Substitutions in a nanobody against an IS200-like transposase domain

The target is a transposase IS200-like domain-containing protein from the Parcubacteria group: MYPQLKNRKKILWQKHDYSSCGFYFVTICIQNMECVFGDVKNGKMILNVYGEIVKKCWINIPRHFKHVQLDEFVVMPNHIHGIINMQRDVGNADLRSLRTNDRTKMKLPKIIHGFKSSVTRIVRQTHNDYTFAWQRSFYDHIIRNDADLQRIRKYIKNNPKNTA

The starting nanobody, numbered sequentially like the target, is: QVQLQESGGGLVQAGGSLRLSCTASGRTGVLLSSGWFRQAPGKEREFVATVSRIFDSTDYADSVKGRFTISRDNAKNTVYLQMNSLKPEDTAVYYCAASPGLSPRRAGEYMYWGQGTQVTVSS

Predicted structure:
Amino acid sequence: MYPQLKNRKKILWQKHDYSSCGFYFVTICIQNMECVFGDVKNGKMILNVYGEIVKKCWINIPRHFKHVQLDEFVVMPNHIHGIINMQRDVGNADLRSLRTNDRTKMKLPKIIHGFKSSVTRIVRQTHNDYTFAWQRSFYDHIIRNDADLQRIRKYIKNNPKNTA
Amino acid sequence: QVQLQESGGGLVQAGGSLRLSCTASGRTGVLLSSGWFRQAPGKEREFVATVSRIFDSTDYADSVKGRFTISRDNAKNTVYLQMNSLKPEDTAVYYCAASPGLSPRRAGEYMYWGQGTQVTVSS
């Protein structure tokens, strides 16, 4: 077994330039892939109380981070998939600057860290559960074209039906 | 809670072929790519090939392009590495790996690993 590679995962996301505008597909996992958010029954995700906390925190991301729009997302028993559209801070007059490789700030790790921290805080406050933990870091993919965006949206929508 | 089990390794003469298999069990729904790495004695583990679940796209190390083909059978939850035109320098322990990422090349991006299977190519 190769246990040292698990920890190296947490360092590698730091190499990515997350300041580019565009649509990002993210996957965020619970430590040890523990199923803490609920269960899938008959192809439908049934959220428990922790799952509802995660959903609320995800939906609230744009209230904490300017120029972020949410696309499709799903909460699964031990992870979340979501699409985040990161927009440039351009003011009202210059929409031509919204291309995908337009740099704004290193926001994506800050956004995901803020989301994780909010969930953890609420779980600790409302359930006194200090064993709740996220896997360090997250997985991301910048979506390069509309066809790939549609494929990922479909994957997210169908995730509960396609997961046992 | 995912287990990866490799099979198909062995001894083969140069120019020959082997097919490696990797079967996944457990909660595999988060996993969006499957790949193969290899490690020769005294060397670091190196990327061989990967396949994406969403896009069915493949990627290969330059040293194996044209000789190795990665494929998947979703019904069997199995990934294959077809290795043709084998050379003595292909001798290594081959590891199956799986990741929530799409088409990663770096070992550190892979969450689950198999135990490895020995491939030995005699001259």
């Amino acid at each position: 077994m190769y246990p040292q590679l698990k920890n190296r995962k947490k360092i590698l996301w730091q190499k990515h330039d997350y300041s580019s505008c565009g649509f990002y597909f993210v996957t965020i996992c619970i430590q040890n892939m523990e199923c803490v958010f609920g269960d899938v029954k008959n192809g439908k995700m049934i959220l428990n109380v922790y799952g509802e906390i995660v959903k609320k925190c995800w939906i609230n991301i744009p209230r904490h981070f300017k120029h972020v729009q949410l696309d499709e997302f799903v909460v699964m028993p031990n992870h979340i998939h979501g699409i985040i559209n990161m927009q440039r801070d351009v003011g009202n007059a210059d929409l031509r600057s919204l291309r995908t490789n337009d740099r704004t700030k290193m926001k994506l790790p800050k956004i995901i860290h803020g989301f994780k921290s909010s969930v953890t805080r609420i779980v600790r406050q409302t359930h006194n559960d200090y064993t709740f933990a996220w896997q360090r870091s997250f997985y991301d993919h910048i979506i390069r074209n509309d066809a790939d965006l549609q494929r990922i949206r479909k994957y997210i929508k169908n995730n509960p039906k396609n997961t046992a | 809670q995912v287990q990866l089990q490799e099979s198909g390794g062995g001894l083969v003469q140069a120019g020959g072929s082997l097919r490696l298999s990797c079967t996944a069990s457990g909660r595999t729904g988060v996993l969006l790519s499957s790949g193969w790495f290899r490690q020769a004695p005294g060397k670091e583990r190196e990327f061989v090939a990967t396949v994406s679940r969403i896009f069915d796209s493949t990627d290969y190390a330059d040293s194996v392009k044209g000789r190795f083909t990665i494929s998947r059978d979703n019904a069997k939850n199995t990934v294959y590495l077809q290795m043709n035109s084998l050379k003595p320098e292909d001798t290594a322990v081959y590891y199956c790996a799986a990741s929530p990422g799409l088409s990663p090349r770096r070992a550190g991006e892979y969450m689950y690993w198999g135990q490895g299977t020995q491939v030995t190519v005699s001259s």

All structures and effects here come from computer prediction, and real binding may differ.

Binder Val30, in CDR1, touches target Met33 and His79, and Met111, in CDR3, touches target Met33 and Tyr139. After Val30Ala/Met111Asn, how well does the nanobody bind? Probably far less well. Asn111 hydrogen-bonds to target Gln135 and Tyr139, but both new residues lose Met33, and the polar bonds apparently cannot replace that hydrophobic packing.

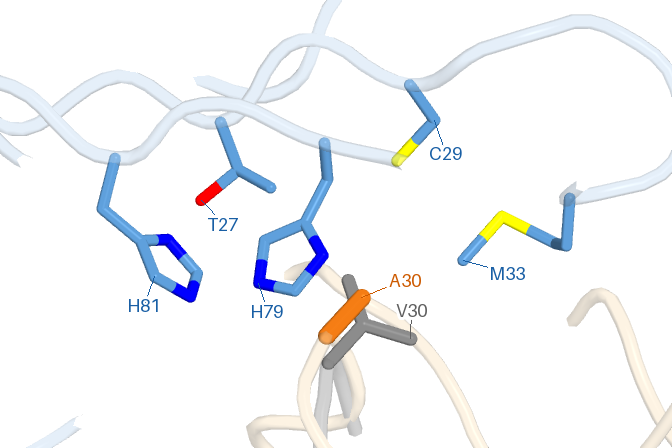
Val30Ala near target Met33 and His79, with the old side chain gray, the new one orange and target residues blue. Here and below, any dashes link polar atoms that lie close in one sampled model; some don't hold up in repeat predictions, and the text doesn't count them.

Binder Pro100, in CDR3, shares target Tyr139 with Met111. What happens to affinity with Pro100Tyr/Met111Asn? Predicted affinity falls sharply. Tyr100 adds target Cys29 and Met33, while Asn111 hydrogen-bonds to Tyr139. Losing either proline's rigidity or methionine's packing could be responsible.

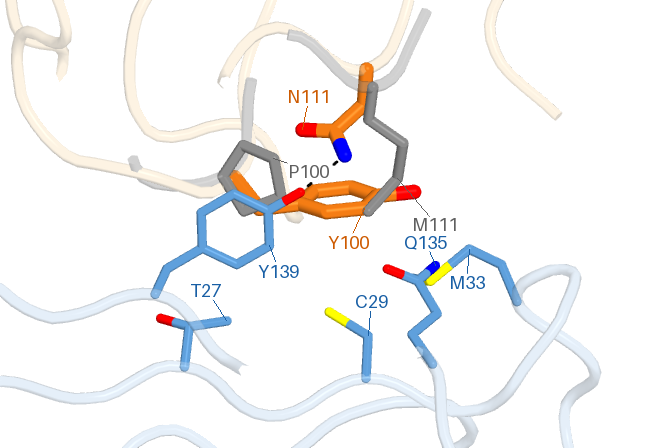
Pro100Tyr/Met111Asn beside target Cys29, Met33 and Tyr139.

Binder Tyr110, in CDR3, has no stable target contact, whereas Val30 meets Met33 and His79. How would Val30Ala/Tyr110Phe change engagement? Modelled engagement is about the same, and the starting design stays. Ala30 keeps only His79, and Phe110 remains uninvolved. Valine's contact with Met33 seems dispensable, which points to Met111Asn as the main cost in the first trial.

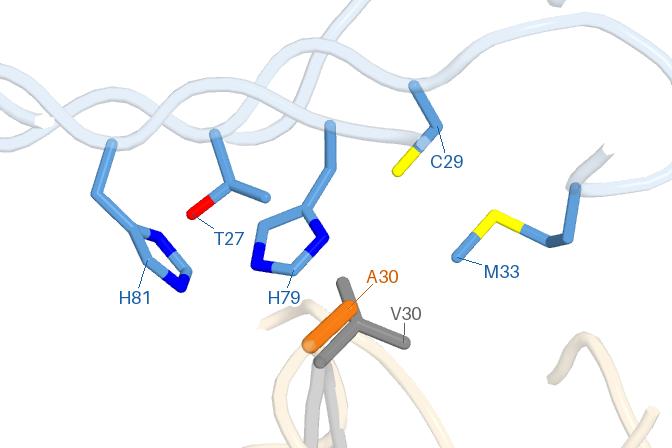
Val30Ala with target Cys29, Met33 and His79.

Binder Phe55, in CDR2, lies against target His141, Asp148, Arg151 and Ile152, and Pro100 against Tyr139. Does Phe55Leu/Pro100Phe strengthen the hold? No, binding is predicted to weaken. Leu55 keeps only His141 and Asp148, while Phe100 adds target Thr27, Cys29, Met33 and His79. The binder shifts and its Arg27 loses target Cys35, so the larger ring may disturb the fit.

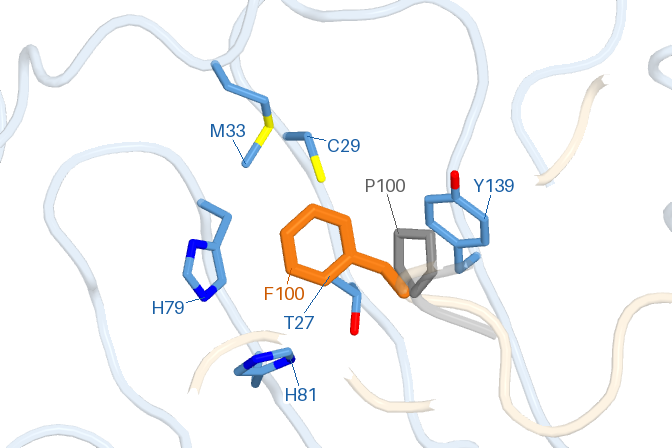
Pro100Phe among target Thr27, Cys29, Met33, His79 and Tyr139.

Val30Ala/Met111Gln changes two binder residues that touch target Met33. How well does this version bind? Probably less well than the start. Gln111 hydrogen-bonds to target Gln135 and Tyr139, and neither new residue reaches Met33. Even a longer amide seems a poor substitute for methionine.

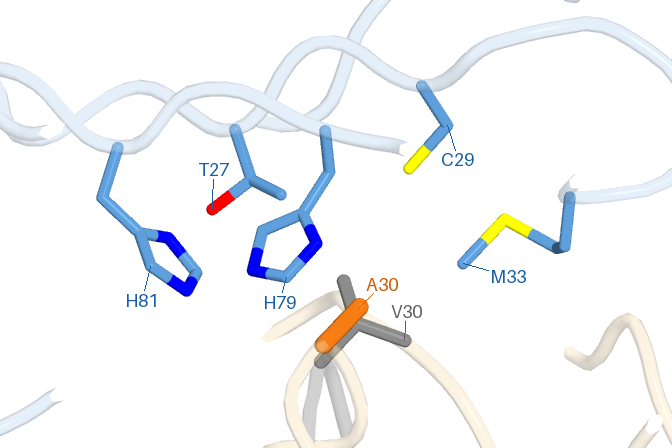
Val30Ala alongside target Met33, His79 and His81.

Binder Phe55 covers the target patch around Ile152, while Tyr112, in CDR3, only grazes Met33. What does Phe55Arg/Tyr112Phe do to affinity? The prediction is a steep fall, with no reliable placement of the binder. There are no contacts to interpret, although arginine could plausibly be repelled by target Arg151.

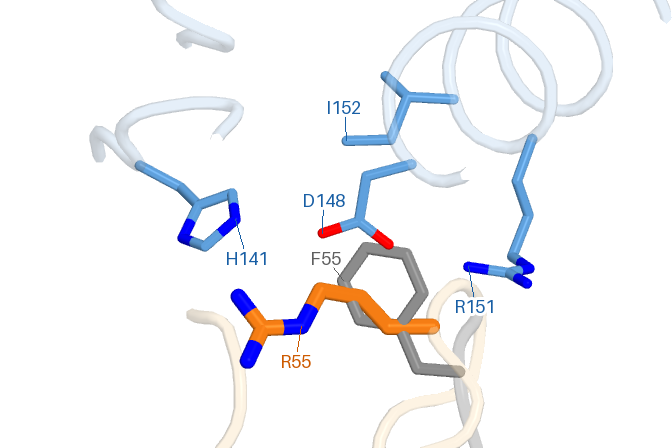
Phe55Arg with target His141, Asp148, Arg151 and Ile152.

Binder Arg53, in CDR2, has no lasting contact, unlike Phe55 on the Ile152 patch. How would Arg53Lys/Phe55Leu affect engagement? It strengthens predicted engagement, and this becomes the best design so far. Lys53 makes no stable contact, and Leu55 keeps target His141, Asp148 and Ile152. The contacts don't explain the gain, but leucine's acceptability here makes Pro100Phe the likelier cause of the earlier loss.

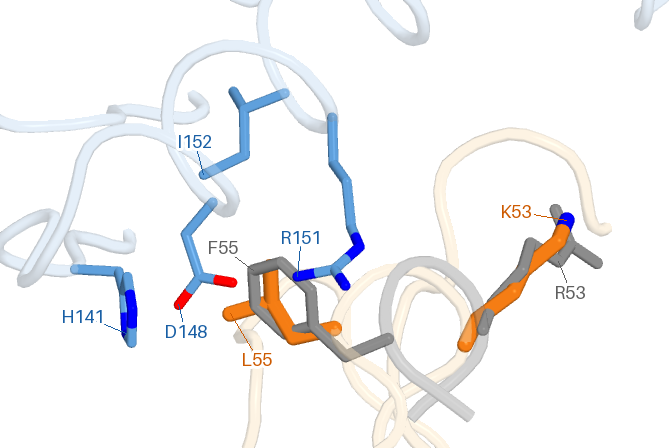
Arg53Lys/Phe55Leu near target His141, Asp148, Arg151 and Ile152.

In that design, binder Pro100 touches target Thr27 and Tyr139, and neighboring Gly101 skims Tyr139. Does Pro100Tyr/Gly101Arg tighten the grip? No, modelled binding gets much weaker. Arg101 lies on Tyr139 and hydrogen-bonds to the backbone of target Asp140, while Tyr100 trades Thr27 for Cys29. The binder moves and its Met111 loses target Met33, again suggesting that an aromatic ring at 100 disrupts the fit.

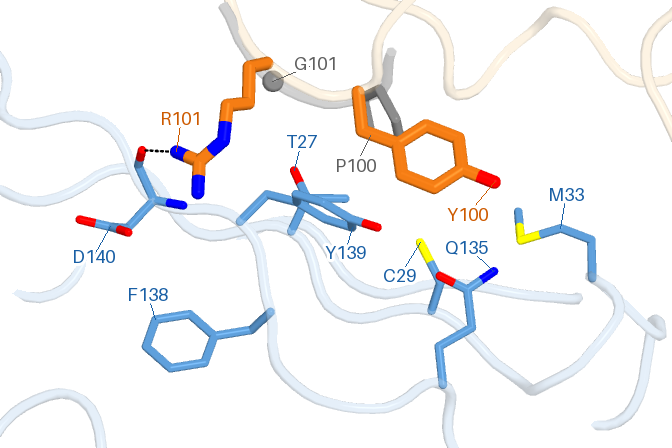
Pro100Tyr/Gly101Arg beside target Cys29, Tyr139 and Asp140.

Binder Met111 now rests on target Cys29, Met33 and Tyr139, and Pro100 on Thr27 and Tyr139. After Pro100Tyr/Met111Asn in this background, how good is binding? Probably far poorer. The new residues make the same contacts as in the second trial, but the binder shifts and its Gly29 loses a backbone hydrogen bond to target Tyr155. The CDR2 changes evidently do not rescue this pair.

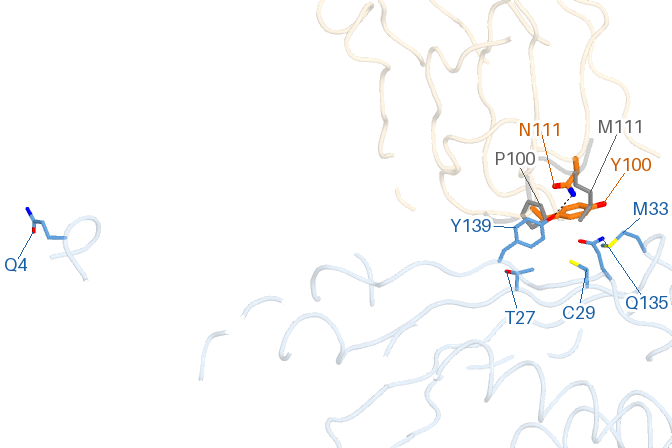
Pro100Tyr/Met111Asn near target Thr27, Cys29, Met33 and Tyr139.

Binder Gly29, in CDR1, bonds to target Tyr155 through its backbone, and Met111 sits against Cys29, Met33 and Tyr139. What happens to affinity with Gly29Lys/Met111Asn? Computed affinity falls. In a shifted pose, Lys29 reaches target Met76, Asn159 and Ala164 and hydrogen-bonds to the backbone of Asn159 and Asn162. Asn111 keeps only Tyr139, and that lost packing may outweigh whatever lysine adds.

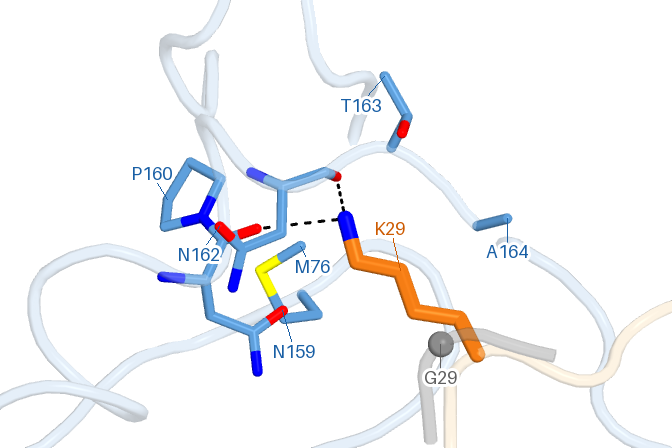
Gly29Lys with target Met76, Asn159, Asn162 and Ala164.

Binder Leu55 touches target His141, Asp148 and Ile152, while Gly108, in CDR3, brushes Gln4. How would Leu55Lys/Gly108Lys alter engagement? It is expected to weaken greatly. The binder shifts, and Lys108 finds no stable partner. Lys55 forms a salt bridge with Asp148 but leaves His141 and Ile152, suggesting that this site values hydrophobic contact over charge pairing.

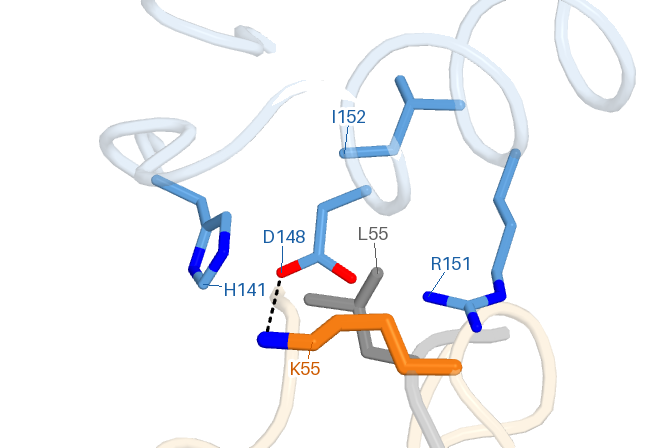
Leu55Lys near target His141, Asp148 and Ile152.

Binder Gly101 hardly meets target Tyr139, while Met111 presses on it and on Cys29 and Met33. Does Gly101Arg/Met111Asn strengthen binding? No, predicted binding weakens. The pose changes, and Arg101 gains a salt bridge and a backbone hydrogen bond with target Asp140. Asn111 again retains only Tyr139, making it the likelier liability.

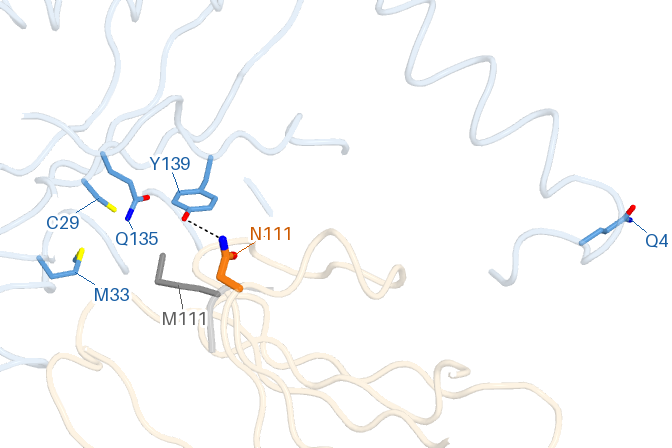
Met111Asn beside target Cys29, Met33 and Tyr139.

Binder Arg27, in CDR1, lightly touches target Cys35, Pro77 and Asn78, and Leu102, in CDR3, sits on Phe25 and His141. After Arg27Tyr/Leu102Phe, how well does the nanobody bind? Probably less well. Tyr27 meets target Thr163, and Phe102 adds Ile152 to leucine's partners. These contacts offer no clear reason for the decline.

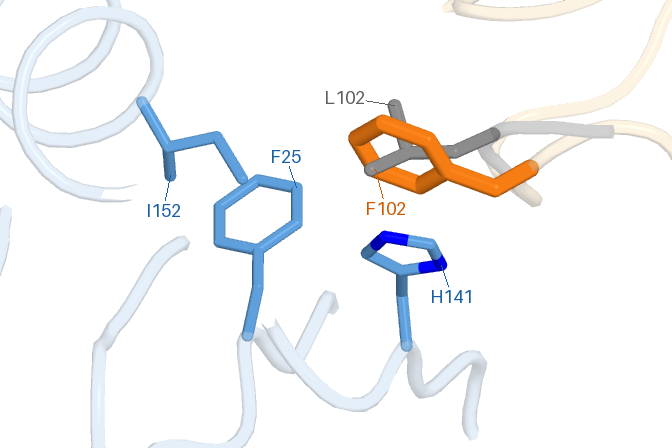
Leu102Phe with target Phe25, His141 and Ile152.

Binder Ser52, in CDR2, has no steady partner, and Gly101 only skims target Tyr139. What does Ser52Asp/Gly101Arg do to affinity? Predicted affinity rises, and both substitutions join the best design so far. Asp52 makes no stable contact, while Arg101 lies on Tyr139 and binds both the carboxylate and the backbone of target Asp140. The binder resettles, bringing its Ile54 onto target Phe25 and Arg151. Arginine plausibly helps when Pro100 and Met111 remain, though Asp52 could contribute indirectly.

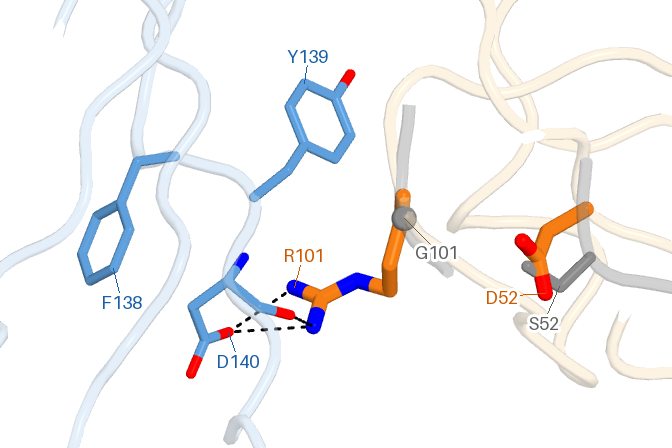
Ser52Asp/Gly101Arg near target Phe138, Tyr139 and Asp140.

Binder Leu55 now touches target Asp148, Arg151 and Ile152, with a backbone hydrogen bond to Arg151, while Arg106, in CDR3, has no stable contact. How would Leu55Lys/Arg106Gly change engagement? It weakens in the model. Gly106 stays uninvolved, Lys55 keeps only Asp148, through a salt bridge, and binder Ile54 and Leu102 both lose target Phe25. A charge at 55 appears to loosen the surrounding hydrophobic packing.

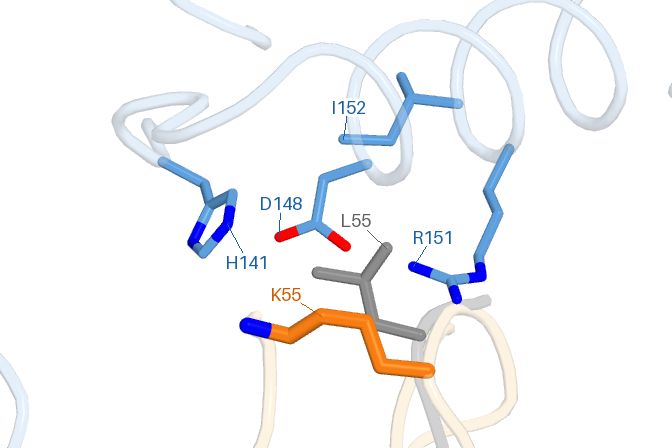
Leu55Lys among target Asp148, Arg151 and Ile152.

Binder Gly29 hydrogen-bonds to target Tyr155, and Tyr110 has no lasting contact. Does Gly29Lys/Tyr110Phe strengthen the hold? Yes, binding is predicted to improve, and both are kept. Lys29 gives up the Tyr155 bond but lies against target Met76 and hydrogen-bonds to the backbone of Asn159 and Asn162, whose carbonyls would suit its positive tip. The binder adjusts, and its Leu102 gains target Ile152. With Phe110 still uninvolved, lysine is the likelier contributor, though it is never tested alone.

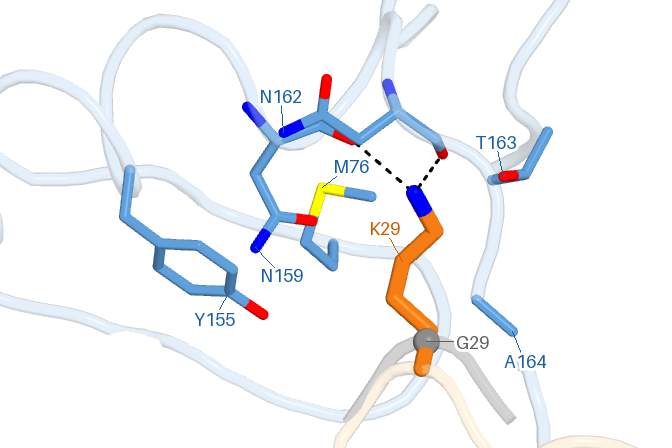
Gly29Lys beside target Met76, Tyr155, Asn159 and Asn162.

The best design overall carries Gly29Lys/Ser52Asp/Arg53Lys/Phe55Leu/Gly101Arg/Tyr110Phe. It has a confidently modelled interface and is predicted to bind far better than the start: QVQLQESGGGLVQAGGSLRLSCTASGRTKVLLSSGWFRQAPGKEREFVATVDKILDSTDYADSVKGRFTISRDNAKNTVYLQMNSLKPEDTAVYYCAASPRLSPRRAGEFMYWGQGTQVTVSS

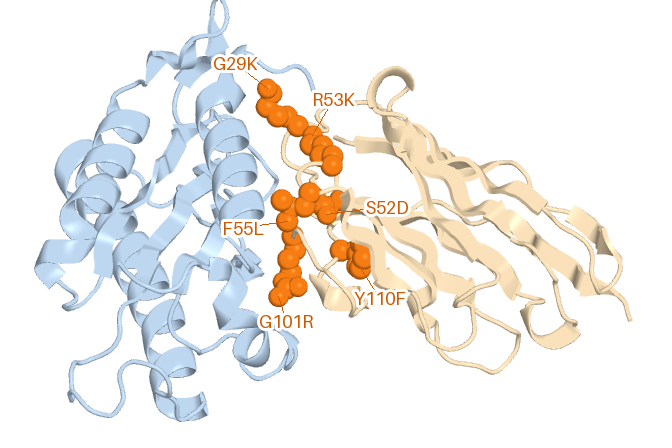
The final complex, with the target pale blue, the binder pale orange and side chains that differ from the start as orange spheres.

Against this target, the predictions favor a hydrophobic center. Binder Leu32, Ile54, Leu55 and Leu102 together cover target Phe25 and His141 on the strands and Arg151, Ile152 and Tyr155 on the helical face. Beside them, compact Pro100 rests on target Tyr139, and flexible, nonpolar Met111 spans Tyr139 and Met33.

Long, positive side chains seem to suit the edges: binder Arg101 at target Asp140, Lys29 at the backbone of Asn159 and Asn162, and Lys53, which in the final model touches Tyr155 and bonds to the backbone of Ala164. Binder positions 30 and 110 appear more forgiving.

Although every trial pairs two substitutions, the predictions consistently disfavor designs with an aromatic ring at binder position 100, an amide at 111 or a positive charge at 55, even when these make new contacts.